# Editing a nanobody against the transcriptional regulator tfdS

Our target is the HTH-type transcriptional regulator tfdS from Lachnospiraceae.

Target sequence, possibly one domain of the protein: MTLQQLKYVVTVAETGTITNAAKKLYISQPSLTNAIHELEKEMNIVIFQRTNKGIVLSREGEDFLEYARQVLEQAAILEDKYKGQDGGRTQFFLLFRGDFFTFGEKEKYPCERQGNAV

Starting nanobody, numbered sequentially along the chain: EVQLLESGGGLVQAGDSLRLSCAASGRSLSNYNVGWFRQAPGKEREFVAAITGFLRITYYADSVKGRFTISRDNAKNTVYLQMNSLKPEDTAIYYCAARKVGRGGDLSGAENYAYWGQGTQVTVSS

Computed backbone of the complex, before any changes:
């Protein structure tokens, strides 16, 4: 299990489609699908179900997502605590970046990502 | 369950800015994606912008990209739409909408949102 796999799950759940998630993650749809399937096999659960309206969380998937968010949040706090100690506080954009670096490193790097901030 | 209230609409001149707010009550928005939609008289409701609950991934309609910025403050249970460089074509009723994370479907599709505010009027005069 990796932090990247958890980020993939959260991104698919939030964007509602594999297509949109893959676009935001800058990877191919097959790569995203395979990474999620490998995680589902490792954890012995079904996280997503296919429906007429696209990809939705299963009941196990809703539970898994809650834990995945907590893990990603703690990882971001951990990185922010130690990486931020080196004084990379150029500009802080709390709402930027749309990935787990955004949770732990916003004060360390200027915002140069997509336009998800003012 | 989730009750949404838009505010910040009004009458402005072309080139001005406005900031719309979407305040939620009943439940926290932390597990919800939030979108802004607008409807001009005699036209269909159209997508403006959306922001996701945890990762804060943003989407914009091409017509507003670079001028509008969506943001959220989960501690205040509120989503904002900063509208800069307003044009007469931006005149519409602006609606805030919410959908629970994990329900599937494109964030630009109004049919994929379960909860709707009553709207706030934005009028941009030339």
């Amino acid at each position: 299990m990796t932090l990247q796999q958890l980020k993939y799950v959260v991104t698919v759940a939030e964007t509602g489609t594999i297509t949109n998630a893959a676009k935001k993650l800058y990877i191919s749809q097959p790569s995203l699908t395979n990474a999620i399937h490998e995680l589902e096999k490792e954890m012995n659960i079904v996280i997503f179900q296919r429906t007429n309206k696209g990809i939705v969380l299963s009941r196990e998937g809703e539970d898994f997502l809650e834990y995945a968010r907590q893990v990603l949040e703690q990882a971001a706090i951990l990185e922010d605590k130690y990486k931020g100690q080196d004084g990379g506080r150029t500009q802080f954009f709390l709402l930027f970046r749309g990935d787990f670096f955004t949770f732990g490193e916003k004060e360390k790097y200027p915002c140069e990502r997509q336009g998800n901030a003012v | 369950e989730v009750q949404l209230l838009e505010s910040g609409g009004g009458l402005v001149q072309a080139g001005d800015s406005l900031r719309l707010s979407c305040a939620a009550s009943g439940r926290s928005l932390s597990n919800y994606n939030v979108g802004w939609f607008r409807q001009a008289p005699g036209k269909e409701r159209e997508f403006v912008a959306a922001i996701t609950g945890f990762l804060r991934i943003t989407y914009y309609a091409d017509s507003v990209k670079g001028r509008f910025t969506i943001s959220r403050d989960n501690a205040k249970n509120t989503v904002y739409l900063q509208m800069n460089s307003l044009k007469p074509e931006d005149t519409a009723i602006y609606y805030c909408a919410a959908r629970k994370v994990g329900r599937g479907g494109d964030l630009s599709g109004a049919e994929n949102y379960a909860y709707w505010g009553q709207g706030t009027q934005v009028t941009v005069s030339s």

Every structure here is modelled, and every effect on binding is a computed judgement of that model's interface, with nothing measured.

## A110P

We begin in the binder's CDR3 with A110P, which is predicted to be neutral. Neither the alanine nor the proline makes lasting contact with the target. Proline restricts the backbone, and the binder does settle a little differently, but with no apparent benefit. The starting nanobody remains the parent sequence, the one on which we build the next variant.

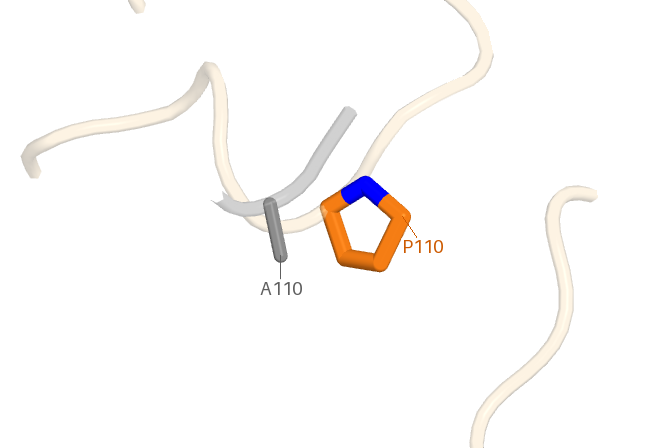
A110P, with the old side chain in gray and the new one in orange; target residues, blue in these close-ups, are too distant to appear here. Only one of the repeated predictions is pictured each time, with dashes for its possible hydrogen bonds; a bond that most other predictions lack is treated as absent in the text.

## T58N

Over in CDR2, T58N ranks about level with the parent sequence. T58 uses its backbone to hydrogen-bond to target K24, whereas N58 only grazes that lysine. Both side chains are small and polar, and the result suggests that little depends on this particular bond. We keep the threonine.

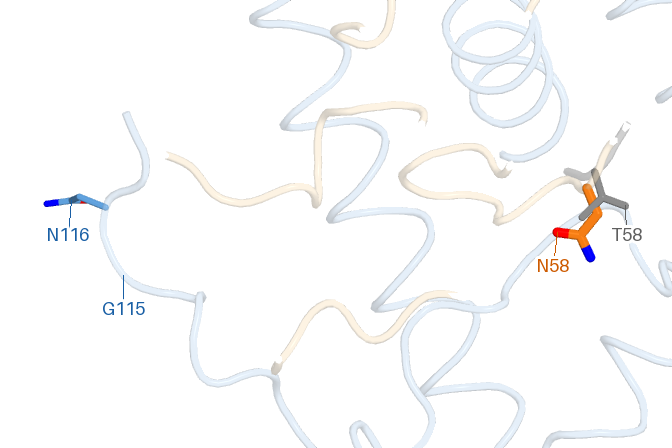
T58N, shown with target residues G115 and N116.

## A110E

A110E puts a negative charge into CDR3, and the ranking hardly moves. Like alanine, the glutamate finds no regular partner on the target. Two very different replacements have now made little difference, as we might expect for a position outside the interface. A110 stays.

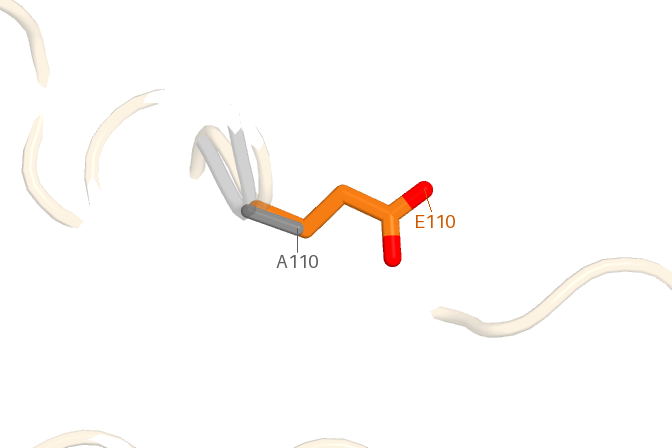
A110E, with no target residue near enough to be drawn.

## R99I

R99I, near the start of CDR3, is predicted to be beneficial. The arginine only brushes target G16, and the isoleucine has no persistent contact at all, so direct contacts do not explain the gain. Perhaps replacing a long, charged side chain with a compact, hydrophobic one helps the loop hold a useful shape. We carry R99I forward into the parent sequence.

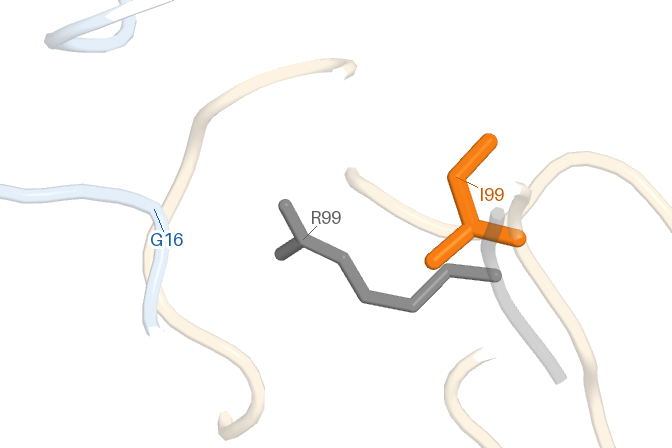
R99I, shown with target G16.

## G105D

Further along CDR3, G105D ranks far lower than the parent sequence. G105 makes a backbone-to-backbone hydrogen bond with K53, in a loop of the target, while the aspartate holds on to nothing. The binder shifts, and the effects spread: binder D106 loses its hydrogen bond to target N20, and binder L55 comes away from target F96.

Glycine can adopt backbone angles that are difficult for other residues, and the loop may need that freedom here. A new negative charge right beside D106 could also contribute. We retain G105.

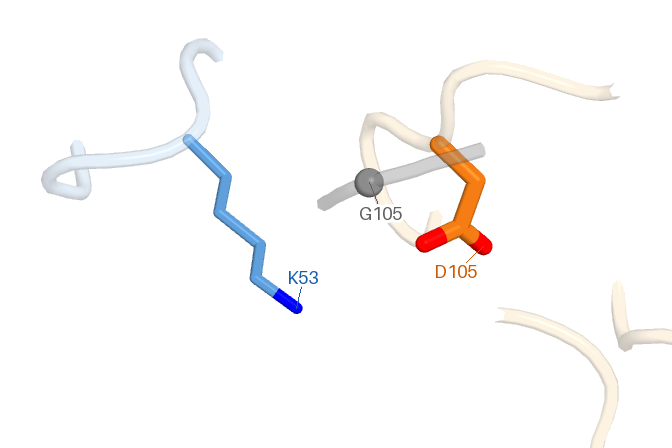
G105D, shown with target K53.

## I57Q

Back in CDR2, I57Q is predicted to be deleterious. Glutamine rests against target K24, as isoleucine does, but the binder as a whole moves. Its F54 gains contact with target L65 and loses target F96, and its N31 gives up a hydrogen bond to target R69.

Lysine has a long hydrocarbon stem beneath its charged tip, and a nonpolar neighbour may suit that stem better than an amide does. The edit is dropped.

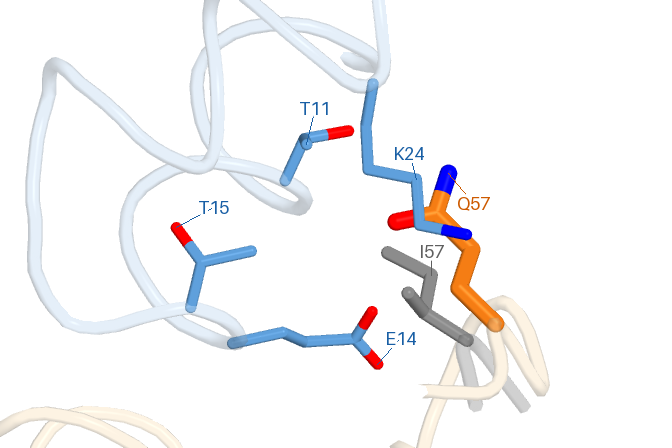
I57Q among target residues T11, E14, T15 and K24.

## I57V

I57V removes a single carbon from the same side chain, and the variant ranks much lower. Valine still lies against target K24, although the binder changes position. The contacts alone do not account for so large a drop. One reading is that hydrophobic character is insufficient here, and the side chain also needs reach. I57 stays in the parent sequence.

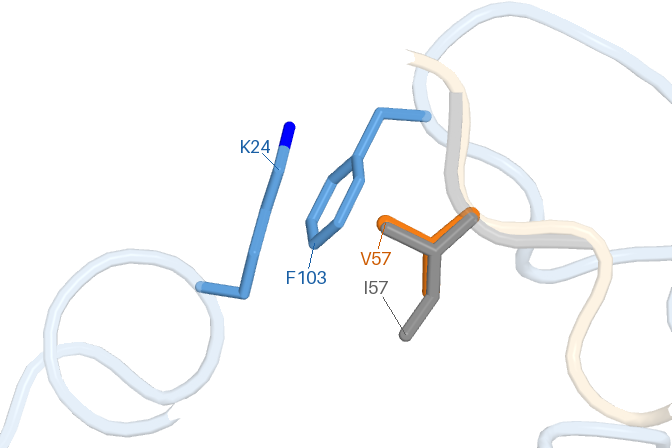
I57V with target K24 and F103, the old binder superimposed on the new pose.

## G102A

Adding a methyl group in CDR3 with G102A is predicted to be strongly deleterious. The backbone of G102 hydrogen-bonds to the backbones of target A13 and target L57. With alanine there, the binder can no longer be placed reliably, so we have no new contacts to interpret. Such bonds require the chains to approach closely, which may leave no room for a side chain. We keep the glycine.

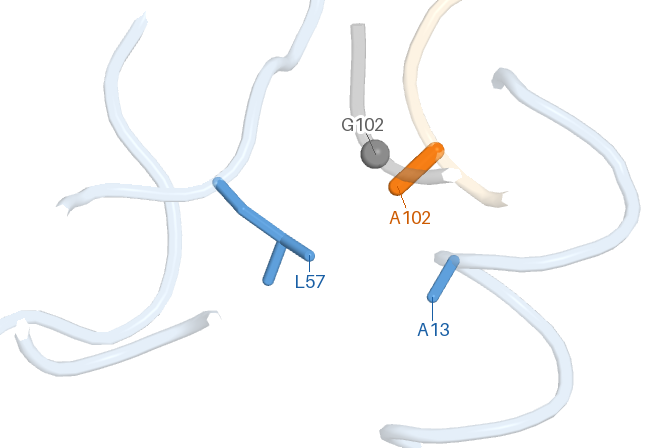
G102A, shown with target A13 and L57.

## G102M

G102M tries a longer, flexible side chain at that position, and it also ranks far below the parent sequence. Where glycine bonds to target A13 and L57, methionine leaves the binding arrangement uncertain. Since a small and a large replacement fare alike, the likely requirement is glycine itself, for its size or its backbone freedom. G102 is retained.

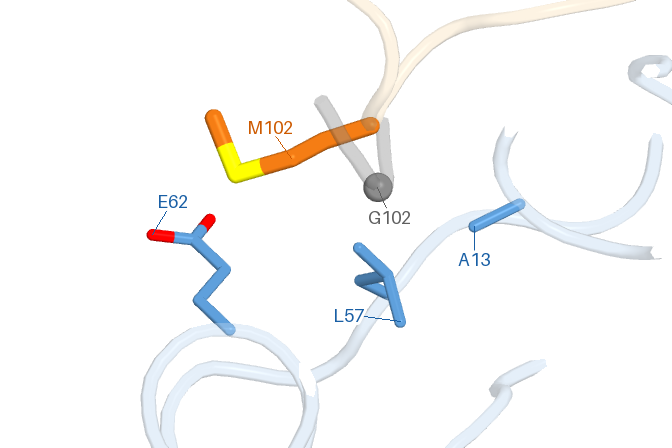
G102M, shown with target A13, L57 and E62.

## T52N

In CDR2, T52N exchanges one polar residue for another and is predicted to be highly deleterious. T52 both hydrogen-bonds to target E14 and sits against it. Asparagine stays in contact, but its hydrogen bond goes to the backbone of E14, and the binder is displaced.

The threonine hydroxyl seems to offer a geometry that the longer amide cannot reproduce. Keeping a bond to the same target residue does not guarantee an equivalent interaction. We stay with T52.

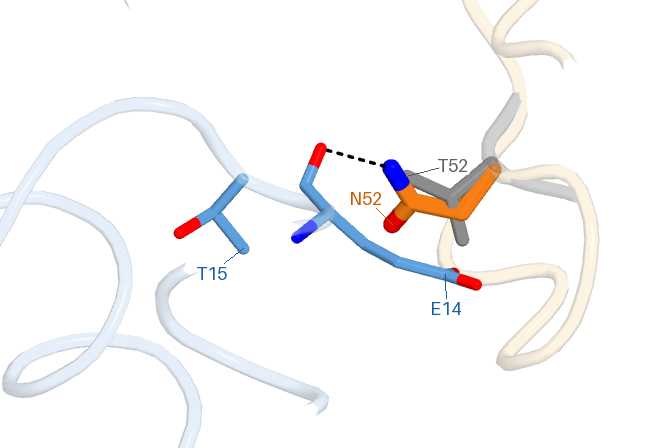
T52N with target E14 and T15, the old binder overlaid on the new pose.

## G53K

Next door, G53K sends the ranking sharply lower. The glycine makes only glancing contact with target E14. The lysine forms a hydrogen bond to it through its own backbone, and binder F54 also settles against E14.

The binder moves, however, and loses contacts elsewhere: the hydrogen bond from N31 to target R69, the packing of L55 against target F96, and the salt bridge from R103 to target E62. Those losses plausibly outweigh the local gains, and the edit is set aside.

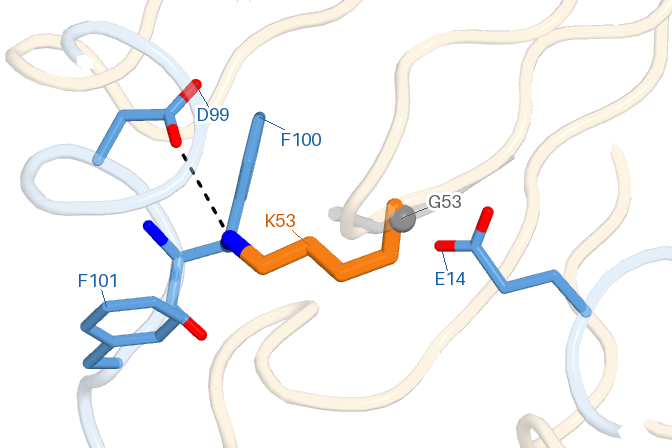
G53K with target E14, D99, F100 and F101, the old binder laid over the new pose.

## G53W

G53W places a large aromatic ring at the same CDR2 position, and this variant ranks higher than the parent sequence. Where glycine just skims target E14, tryptophan lightly touches both E14 and target R69. The pose adjusts, and binder F54 loses contact with target F96.

An aromatic face can pair favorably with arginine, which may be the advantage over lysine, although such light contact is thin evidence. This position evidently has room for a side chain. G53W joins R99I in the parent sequence.

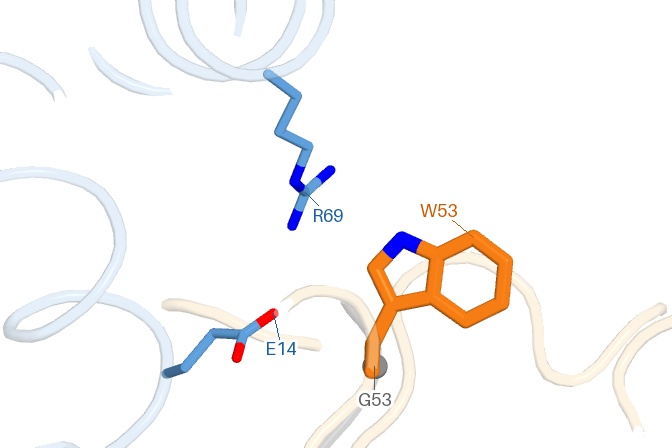
G53W, shown with target E14 and R69.

## Y59F

Removing a hydroxyl group from CDR2 with Y59F is predicted to be beneficial. In the parent sequence, the tyrosine has only marginal contact with target T15 and N20. Phenylalanine nestles against both, and against target K24 as well.

Without a hydroxyl that needs space and a hydrogen-bonding partner, the ring can probably sit closer to the carbon atoms of these polar residues. We add Y59F to the parent sequence.

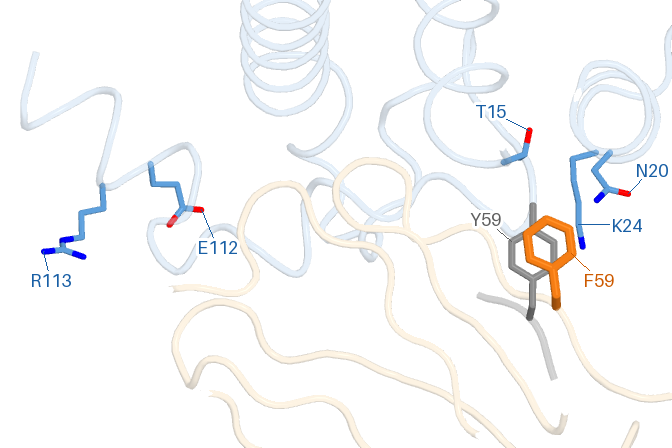
Y59F among target residues T15, N20, K24, E112 and R113.

## I57M

The prediction for I57M is neutral. Isoleucine now lies against target T15 and K24, and methionine keeps both while extending to target T11. Meanwhile, binder F59 loses its packing against T15 and N20, so the gain and the loss may cancel.

Taken with the shorter valine and the polar glutamine, this suggests that position 57 needs both length and hydrophobic character. Methionine offers no net advantage, so isoleucine stays.

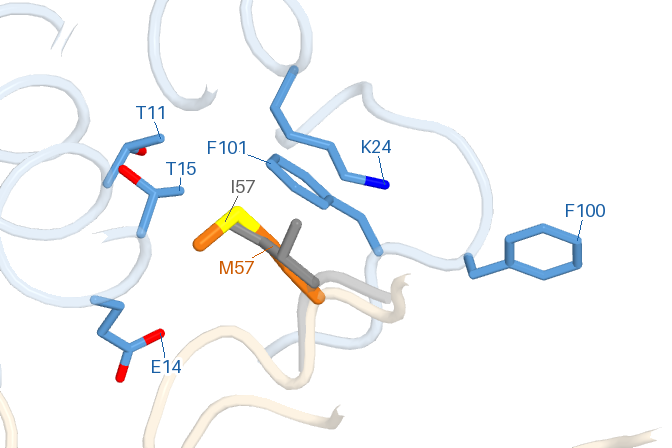
I57M among target residues T11, E14, T15, K24, F100 and F101.

## W53Q

With W53Q, the variant ranks lower than the parent sequence. In the parent's current pose, the tryptophan leans on target R69. Glutamine gives up that contact and makes a hydrogen bond from its backbone to target E14, as the binder shifts.

Lysine made the same kind of bond and also ranked lower. Together, these variants suggest that a ring against R69 is worth more than that extra bond to E14. We keep W53.

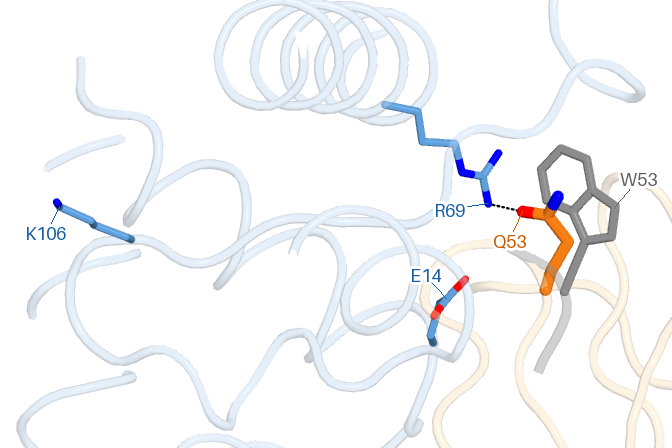
W53Q, shown with target E14, R69 and K106.

## G53W+Y59F+R99I

The best design overall carries G53W+Y59F+R99I. It ranks far higher than the starting nanobody, and its interface is predicted with confidence.

Final sequence: EVQLLESGGGLVQAGDSLRLSCAASGRSLSNYNVGWFRQAPGKEREFVAAITWFLRITFYADSVKGRFTISRDNAKNTVYLQMNSLKPEDTAIYYCAAIKVGRGGDLSGAENYAYWGQGTQVTVSS

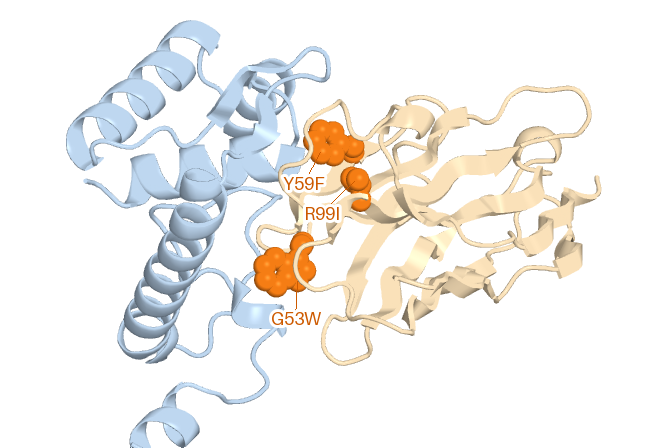
The final complex, with the target in pale blue, the binder in pale orange and the side chains that differ from the start as orange spheres.

So what does this target want from a binder? The predictions favor a CDR2 that gathers around target E14. Binder T52 hydrogen-bonds to it, as do the backbones of F54 and L55, while N33 in CDR1 bonds to its backbone. At position 52, the short hydroxyl-bearing side chain is preferred to an amide.

Around that polar centre, the models favor nonpolar packing. Binder W53 and F54 put aromatic rings against target R69, with F54 also reaching L72, and binder L55 covers target V10 and T11. Position 57 suits a hydrophobic side chain with the reach of isoleucine or methionine, against target T15 and K24. Position 59 does better with a ring that lacks the hydroxyl.

In CDR3, binder V101 rests on target A13 and E14, but much of the contact comes from the backbone. The predictions favor glycine at 102, pairing with target A13 and L57, and at 105, pairing with target G16 and K53. They also prefer isoleucine to arginine at 99, apparently for indirect reasons. Polar links from binder N31, R56 and D106 to target R69, E105 and N20, respectively, add to the modelled interface, though no edit tests them directly.

Positions 58 and 110 tolerate the replacements tried. What the predictions advise against is adding a side chain at 102 or 105, putting asparagine at 52, making 57 shorter or polar, and placing a long, flexible, polar side chain at 53.